A tyrosine on a loop of the target, a Nudix hydrolase domain-containing protein from Streptomyces, was the landmark of this site, with acidic and other aromatic side chains around it. The binder was an 82-residue helical minibinder. All structures and binding effects described here were inferred by computation, not observed.

Target sequence: MAKRQMPMPVEEYIKTLPPLTGCAGVLFTDTNDRPLMLHSIYEGYSWQLPGGMVDHGEDLRSAALREAQEETGLRVSSPMNLLLLEFWHPIPNWPGARVMAVFDGGVLSAHDLANVKLAPDEHDTFACRTWDEWIDLATPAHRRMLLALREARRTGVPGYLVFDAPAGA

Starting binder: MDERALRPGEGPAQRRGRLRRQARRRLIEAAVERARERADPERRALIEANFPKIVNNLMGFYSGMGLPSPAAQALLDLVSPR

The predicted pose of the binder on its target:
């Protein structure tokens, strides 16, 4: 008796599903609770957390750690607890959903900050500023992120945000 | 010149990141070229005139960590599917 096969190979089935990509970042603060941001060299972009896209073989935390090392030269000794998970619905210029995670990189000493080593082909400077200063500069989406990060750091309870939800079908 | 070699003042982590970004740039350049080839003459001329800016804006967008300004979005729209 022949075995019943699935209607299609799993590899073919997976291609019918909506794509989902991940990216991850790290929240560092200085000893005065001021978040570290990196300034993008790309015209039209601004201050951003250390971070980037998840690569093959990585989870969200390992991607965040790798990006922090590549972009700042910092080694993270904290447990990298999750602070925030974001779900981003597809947009015309990015037709798949995105998941973004932000992990707690902990507190940087003056020594750590003095030893930040940027990747000049991506970032030209960095700054630590107060939460309110960053929130005042932020786009609406970044403001939601910053508010959620501050709250998660205060309470120990990770946040969850959804962006770009489609209008009614 | 060996683009894969460490550069002065560059550590191994920075080199890995740079090589990853170089590979991304090549993919982006190819995609922008395909968009140029499919565009009508007016749009093609705008893509050609703004080629380096479009590539750099896509590099920022595909970093995953930022949203474009309105001016950057206008450049991205030249190469976006309709």
């Amino acid at each position: 008796m022949a075995k019943r096969q699935m209607p299609m190979p799993v590899e073919e089935y997976i291609k019918t599903l909506p794509p989902l990509t991940g990216c991850a970042g790290v929240l560092f603060t200085d000893t005065n609770d001021r978040p570290l941001m990196l300034h993008s060299i790309y015209e039209g972009y601004s201050w951003q957390l250390p971070g980037g896209m998840v690569d093959h073989g990585e989870d969200l935390r390992s991607a965040a750690l790798r990006e922090a090392q590549e972009e700042t030269g910092l080694r993270v000794s904290s447990p990298m607890n999750l602070l925030l998970l974001e779900f981003w619905h597809p947009i015309p210029n990015w037709p798949g959903a995105r998941v973004m995670a932000v992990f707690d990189g902990g507190v940087l000493s003056a020594h750590d900050l003095a030893n930040v080593k940027l990747a000049p082909d991506e970032h030209d400077t960095f700054a630590c500023r107060t939460w309110d200063e960053w929130i005042d500069l932020a786009t609406p989406a970044h403001r939601r992120m910053l508010l959620a990060l501050r709250e998660a750091r205060r309470t120990g309870v990770p946040g969850y945000l959804v962006f770009d939800a489609p209008a009614g079908a | 010149m060996d683009e894969r070699a460490l550069r002065p003042g560059e550590g191994p982590a920075q080199r890995r990141g740079r090589l990853r970004r170089q590979a991304r740039r090549r993919l982006i350049e190819a995609a922008v070229e395909r968009a140029r080839e499919r565009a009508d003459p007016e749009r093609r001329a705008l893509i050609e005139a703004n080629f380096p800016k479009i590539v750099n804006n896509l590099m920022g967008f595909y970093s995953g960590m930022g949203l474009p300004s309105p001016a950057a979005q206008a450049l991205l729209d030249l190469v976006s599917p309709r």

Target residues are labelled as such, and all others belong to the binder. Helix 1 presented arginines to target D55, E70, D121 and E122. Helix 2 and the following loop lay against target Y42, G44, Y45, N93 and W94. Each round was compared with the parent sequence, meaning the best design up to that point.

Round 1 altered the binder by F61P, in helix 2, where the phenylalanine had rested on target N93 and W94 and made a backbone hydrogen bond to target Y45. The predicted grip loosened. Proline touched target Y45 and W94, but the hydrogen bond was gone. It lacks both an aromatic ring and a backbone NH, and either loss may have mattered.

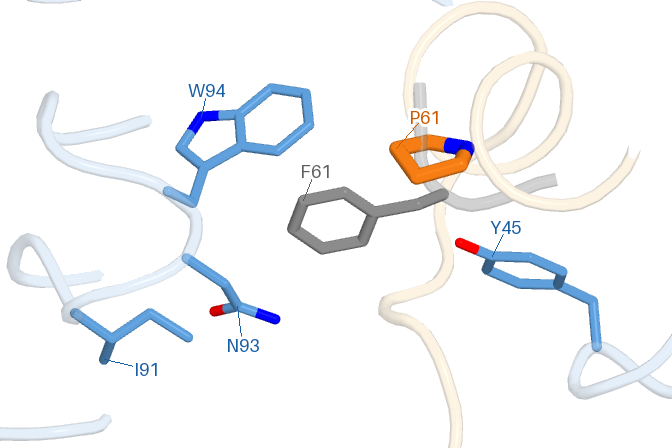
F61P beside target Y45, I91, N93 and W94, with the old side chain gray, the new one orange and target residues blue. These views use one predicted model apiece and draw its polar contacts as dashes; some don't hold up in repeat predictions, and the text doesn't count them.

Round 2 paired G17N in helix 1 with G66L in the loop, replacing glycines that had grazed target E70 and Y45, respectively. Following these swaps, the binder was predicted to bind far more weakly. No reliable pose emerged. One or both sites may have lacked room for a side chain or needed glycine's backbone freedom.

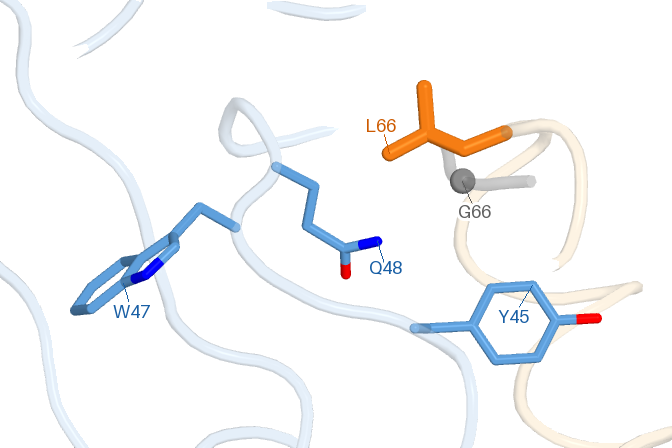
G66L with target Y45, W47 and Q48.

Round 3 tried R20K in helix 1, where arginine had formed salt bridges with target D55 and E70, close to the like charge of target R66. Carrying lysine, the binder was expected to be about as strong as the parent sequence, which was kept. Only the bridge to target D55 survived, so a positive charge with that partner apparently sufficed.

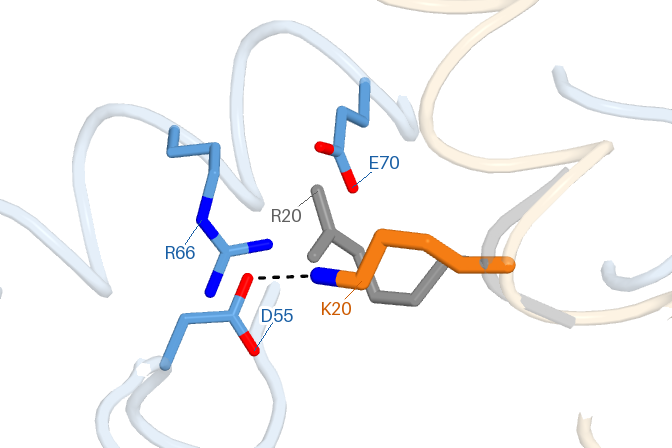
R20K with target D55, R66 and E70.

Round 4 brought L76W to helix 3, where leucine had only brushed target Y45. Placed in the parent sequence, the swap shifted predicted binding favorably and was carried forward. Tryptophan lay against target N93, while N56 and N57 settled onto target Y42 and E43, and N57 gave up its bond to target Y45. The larger ring probably reached surface that leucine could not.

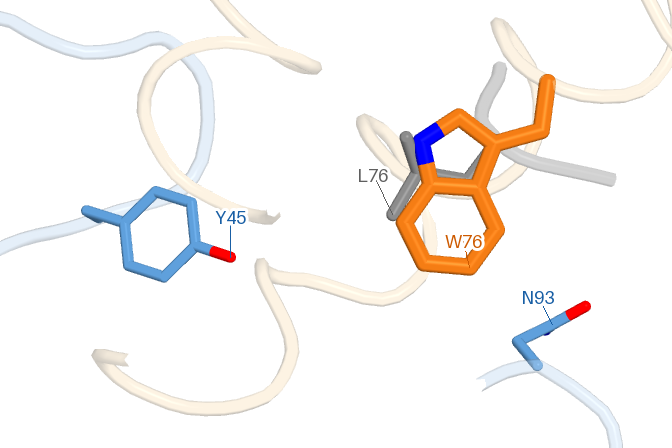
L76W with target Y45 and N93.

In round 5 the binder was altered by R16S, at a helix 1 position in marginal contact with target E70. Its modelled hold slackened. Serine still skimmed that glutamate, while N56 and F61 lost contacts elsewhere. The local contacts explained little, though a longer-range attraction to the acidic surface may have been lost.

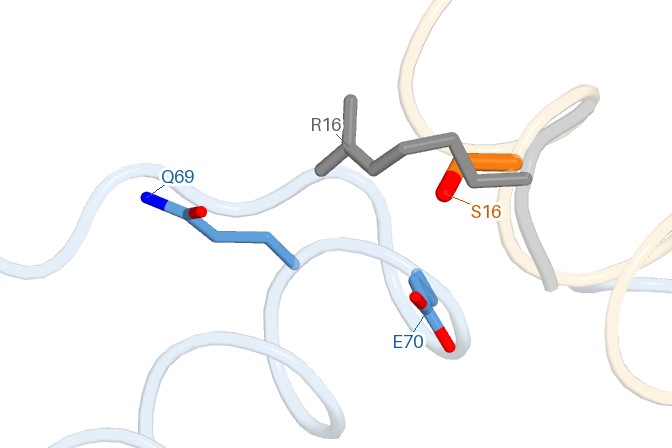
R16S with target Q69 and E70.

Round 6 combined N57Q and P68L. In helix 2, N57 had hydrogen-bonded to the backbone of target E43, and in the loop, P68 had sat on target G44 and Y45. After both swaps, computed binding was weaker. Glutamine kept the asparagine's contacts, but leucine moved to target I91, and the backbone bonds from G66 to target Y45 and from S69 to target G44 disappeared. That cast suspicion on the loop swap without isolating it.

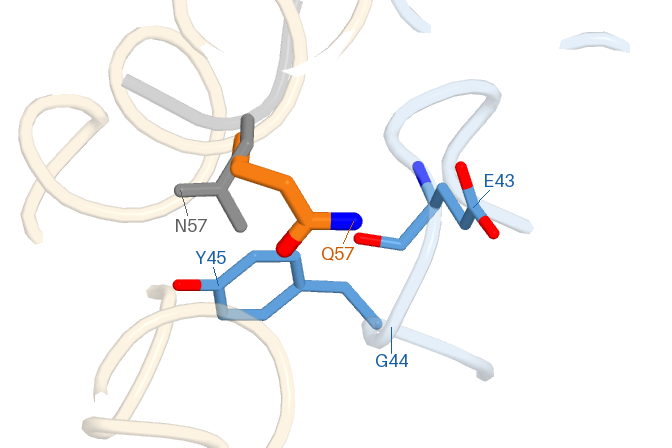
N57Q with target E43, G44 and Y45.

Round 7 introduced G60S in helix 2, where glycine had lightly touched target Y42 and Y45. With serine, the design was predicted to be a far weaker binder than the parent sequence. The new side chain pressed on both tyrosines, and N56 and N57 lost their hydrogen bonds to the backbone of target E43. Even a small side chain seemed to wedge the helix away from the target loop.

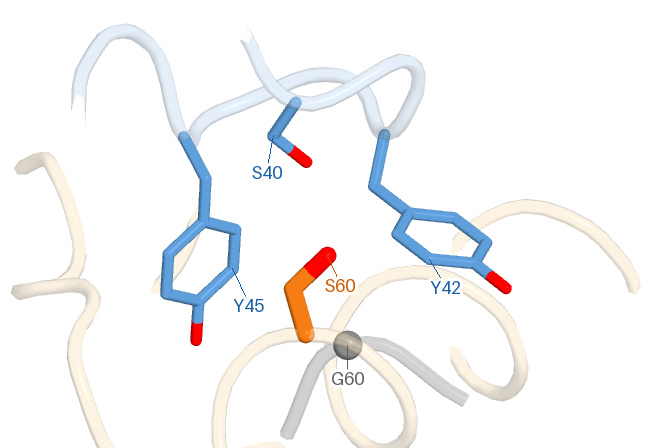
G60S with target S40, Y42 and Y45.

Round 8 tested R16K, again replacing the arginine at the edge of target E70. This swap left predicted binding about where it was, and was not adopted. Lysine made no lasting contact, yet it was tolerated where serine had not been. Positive charge, or a long side chain that suits a helix, probably mattered more than direct touch.

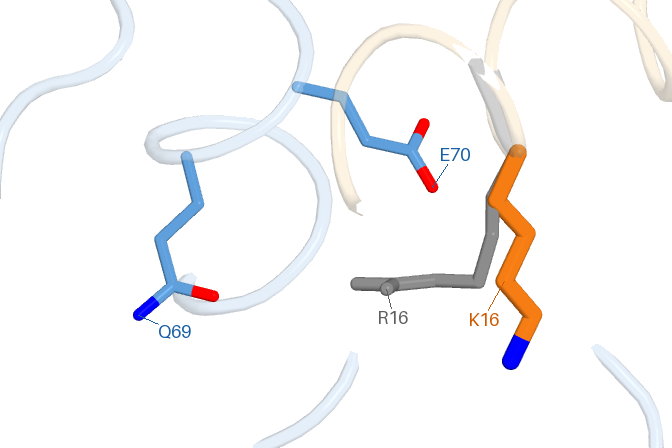
R16K with target Q69 and E70.

Round 9 altered helix 3 by Q73S and W76L. Q73 had held no steady contact, while W76 had leaned on target N93. The computed grip loosened. Both new residues scarcely reached that asparagine, and N56 lost its bond to target E43. Losing the large ring was a plausible cause given round 4, although Q73S may have contributed.

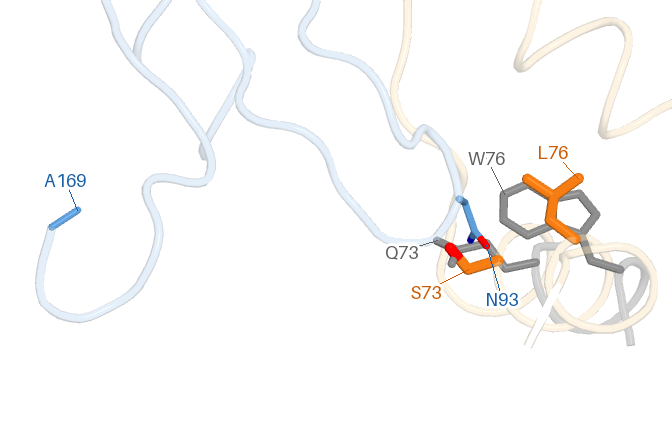
W76L and Q73S with target N93 and A169.

Round 10 made P68L alone, removing the proline that had covered target G44 and Y45. Following this swap, the binder was expected to bind more weakly. Leucine turned to target N93, and N56 and N57 lost their bonds to target E43. New bonds from Q73 and W76 to target N93 did not compensate. Proline's rigid ring probably held the loop in a shape that fitted the target.

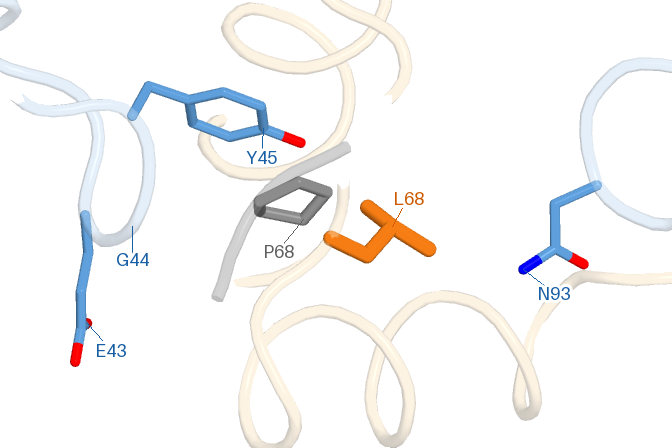
P68L with target E43, G44, Y45 and N93.

Round 11 joined K53R with N57Q in helix 2. K53 had hardly reached target E43, and N57 had bonded to its backbone. Carrying both swaps, the binder was predicted to be stronger, and it became the parent sequence. R53 formed a salt bridge with target E43 and Q57 hydrogen-bonded to the same residue, though Y62 and W76 eased off target W94 and N93, respectively. The new charge pair was a likely benefit, but neither swap was tested alone.

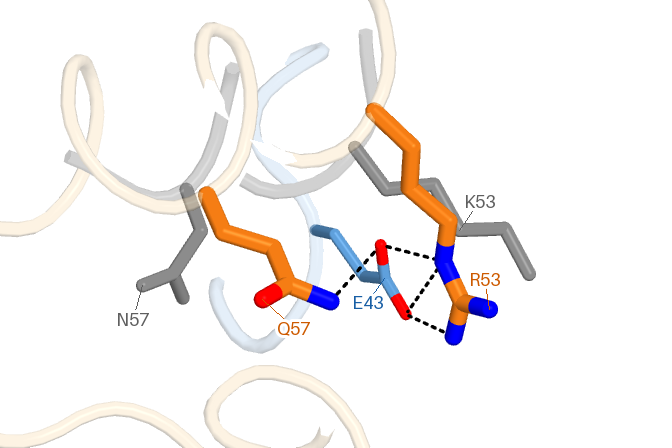
N57Q and K53R with target E43.

Round 12 made R16Q and Y62Q. R16 had faintly touched target Q69 and E70, as Y62 in helix 2 had touched target M53 and W94. Placed in the parent sequence, the pair shifted modelled binding unfavorably. Both glutamines made only glancing contacts, the binder moved, and Q57 traded its contacts for backbone bonds. Either the lost charge or the lost aromatic bulk could have been responsible.

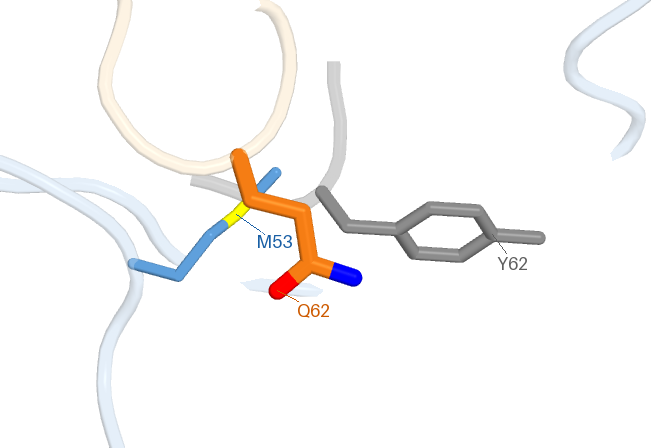
Y62Q with target M53, the old binder laid onto the new pose.

In round 13 the binder was altered by P68K, again at the proline resting on target G44 and Y45. Its predicted hold weakened. In a shifted pose, lysine formed a salt bridge with target E86 and a backbone bond to target T139, and lay against target W88, A141, H142 and M145. However, G66 and S69 lost their backbone bonds to the target loop, which seemed worth more than the new contacts.

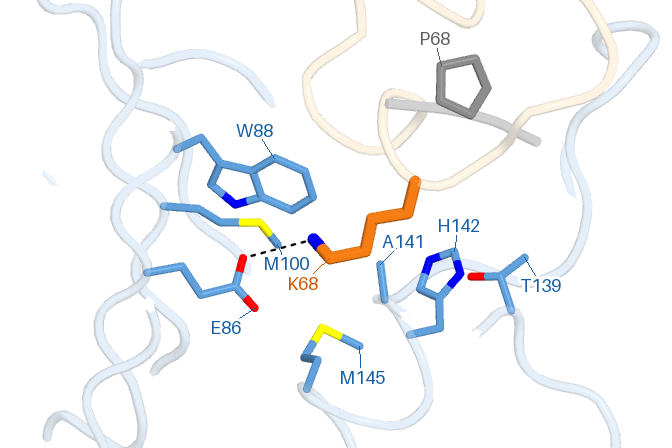
P68K with target E86, W88, T139, A141, H142 and M145, the old binder laid onto the new pose.

Round 14 put R20Y and R24E into helix 1. R20 had bridged target D55 and E70, while R24 had just brushed target M53. After these swaps, predicted binding was far weaker. The binder could not be placed with confidence. Removing two positive charges and adding a negative one probably spoiled the match to this acidic surface, though the swaps' separate effects were unknown.

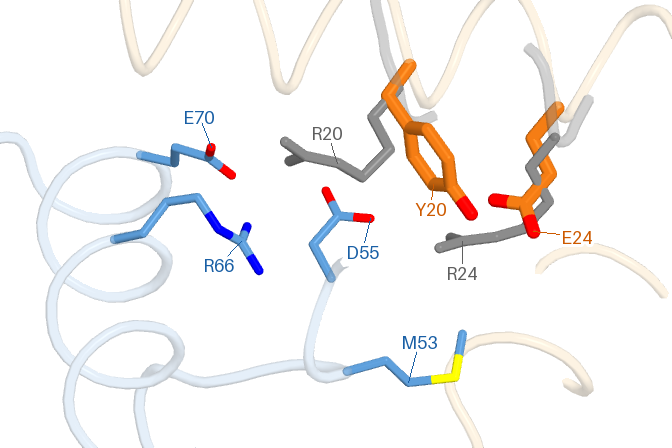
R20Y and R24E with target M53, D55, R66 and E70, the variant laid onto the earlier design's pose.

Round 15 combined R21M and M59Y. In helix 1, R21 had formed salt bridges with target D121 and E122, and in helix 2, M59 had rested on target Y42. With both swaps, the design was expected to be a weaker binder than the parent sequence. M21 touched both acids but had no charge to pair with them. Y59 stayed on target Y42 and hydrogen-bonded to target E122, and R7 picked up target D121. The lost bridges plausibly outweighed these gains.

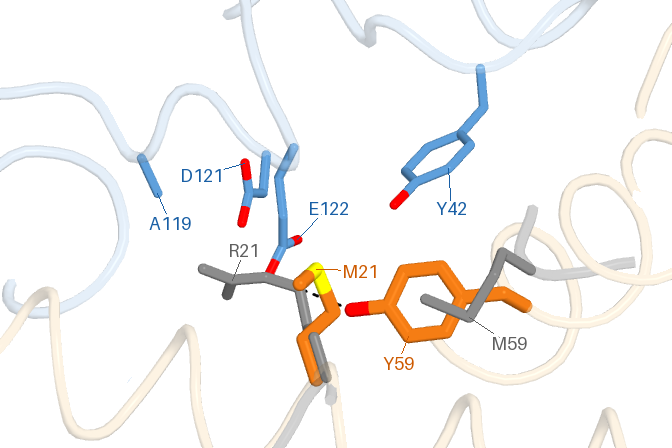
R21M and M59Y with target Y42, A119, D121 and E122.

Round 16 tried Q57S, where glutamine had lain against target E43 and hydrogen-bonded to it. In the parent sequence, this swap moved computed binding in a favorable direction and was retained. Serine still touched target E43, but neither it nor N56 hydrogen-bonded there, while S69 settled closer on target G44. The contacts did not clearly explain the gain, although a shorter side chain may have eased crowding beside R53.

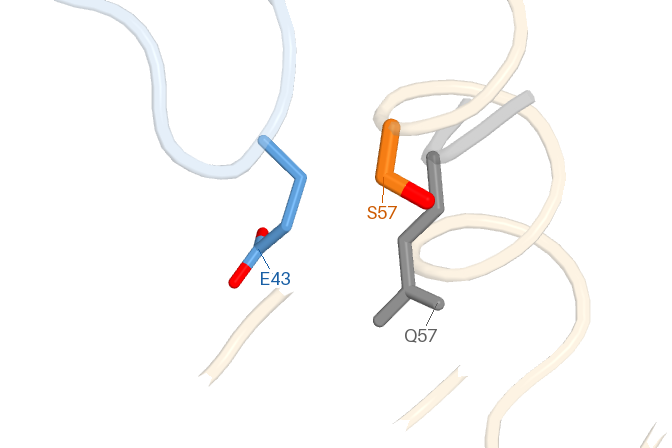
Q57S with target E43.

Round 17 altered the binder by A13N, in helix 1, where alanine had sat against target Q69. The predicted grip stayed much as it was, and alanine was kept. Asparagine hydrogen-bonded to target Q69, and R16 gained a salt bridge with target E70. Such polar contacts may have only repaid the cost of displacing water.

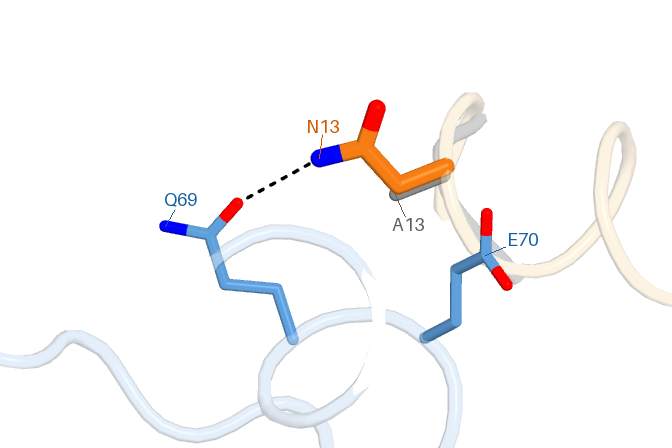
A13N with target Q69 and E70.

The best design overall came from round 16 and differed from the start by K53R, N57S and L76W. It was predicted to bind far better than the starting binder, with a confidently modelled interface.

Final binder: MDERALRPGEGPAQRRGRLRRQARRRLIEAAVERARERADPERRALIEANFPRIVNSLMGFYSGMGLPSPAAQALWDLVSPR

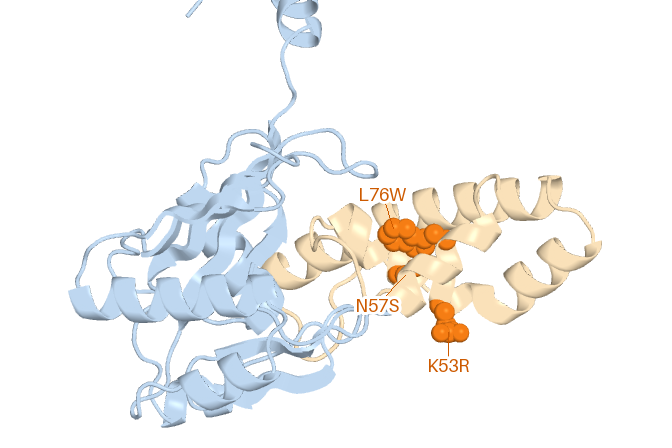
The whole final complex, with the target pale blue, the binder pale orange and side chains that differ from the start as orange spheres.

For this target, the predictions favored positive side chains facing its acids: arginine or lysine at 16 and 20, R21 against target D121 and E122, and R53 against target E43, with a small serine nearby at 57. They also favored a close fit around target Y42, G44 and Y45, built from hydrophobic M59 and M65, glycine at 60, proline at 68, and backbone bonds from G66 and S69. Aromatic rings were preferred at 61 and 76, near target N93, although W76 had no firm contact in the final model.

The changes to avoid were a side chain at 60, proline at 61, leucine or lysine at 68, loss of positive charge along helix 1, and joint replacement of the glycines at 17 and 66. New contacts elsewhere did not rescue predicted binding when the backbone bonds from G66 and S69 were lost.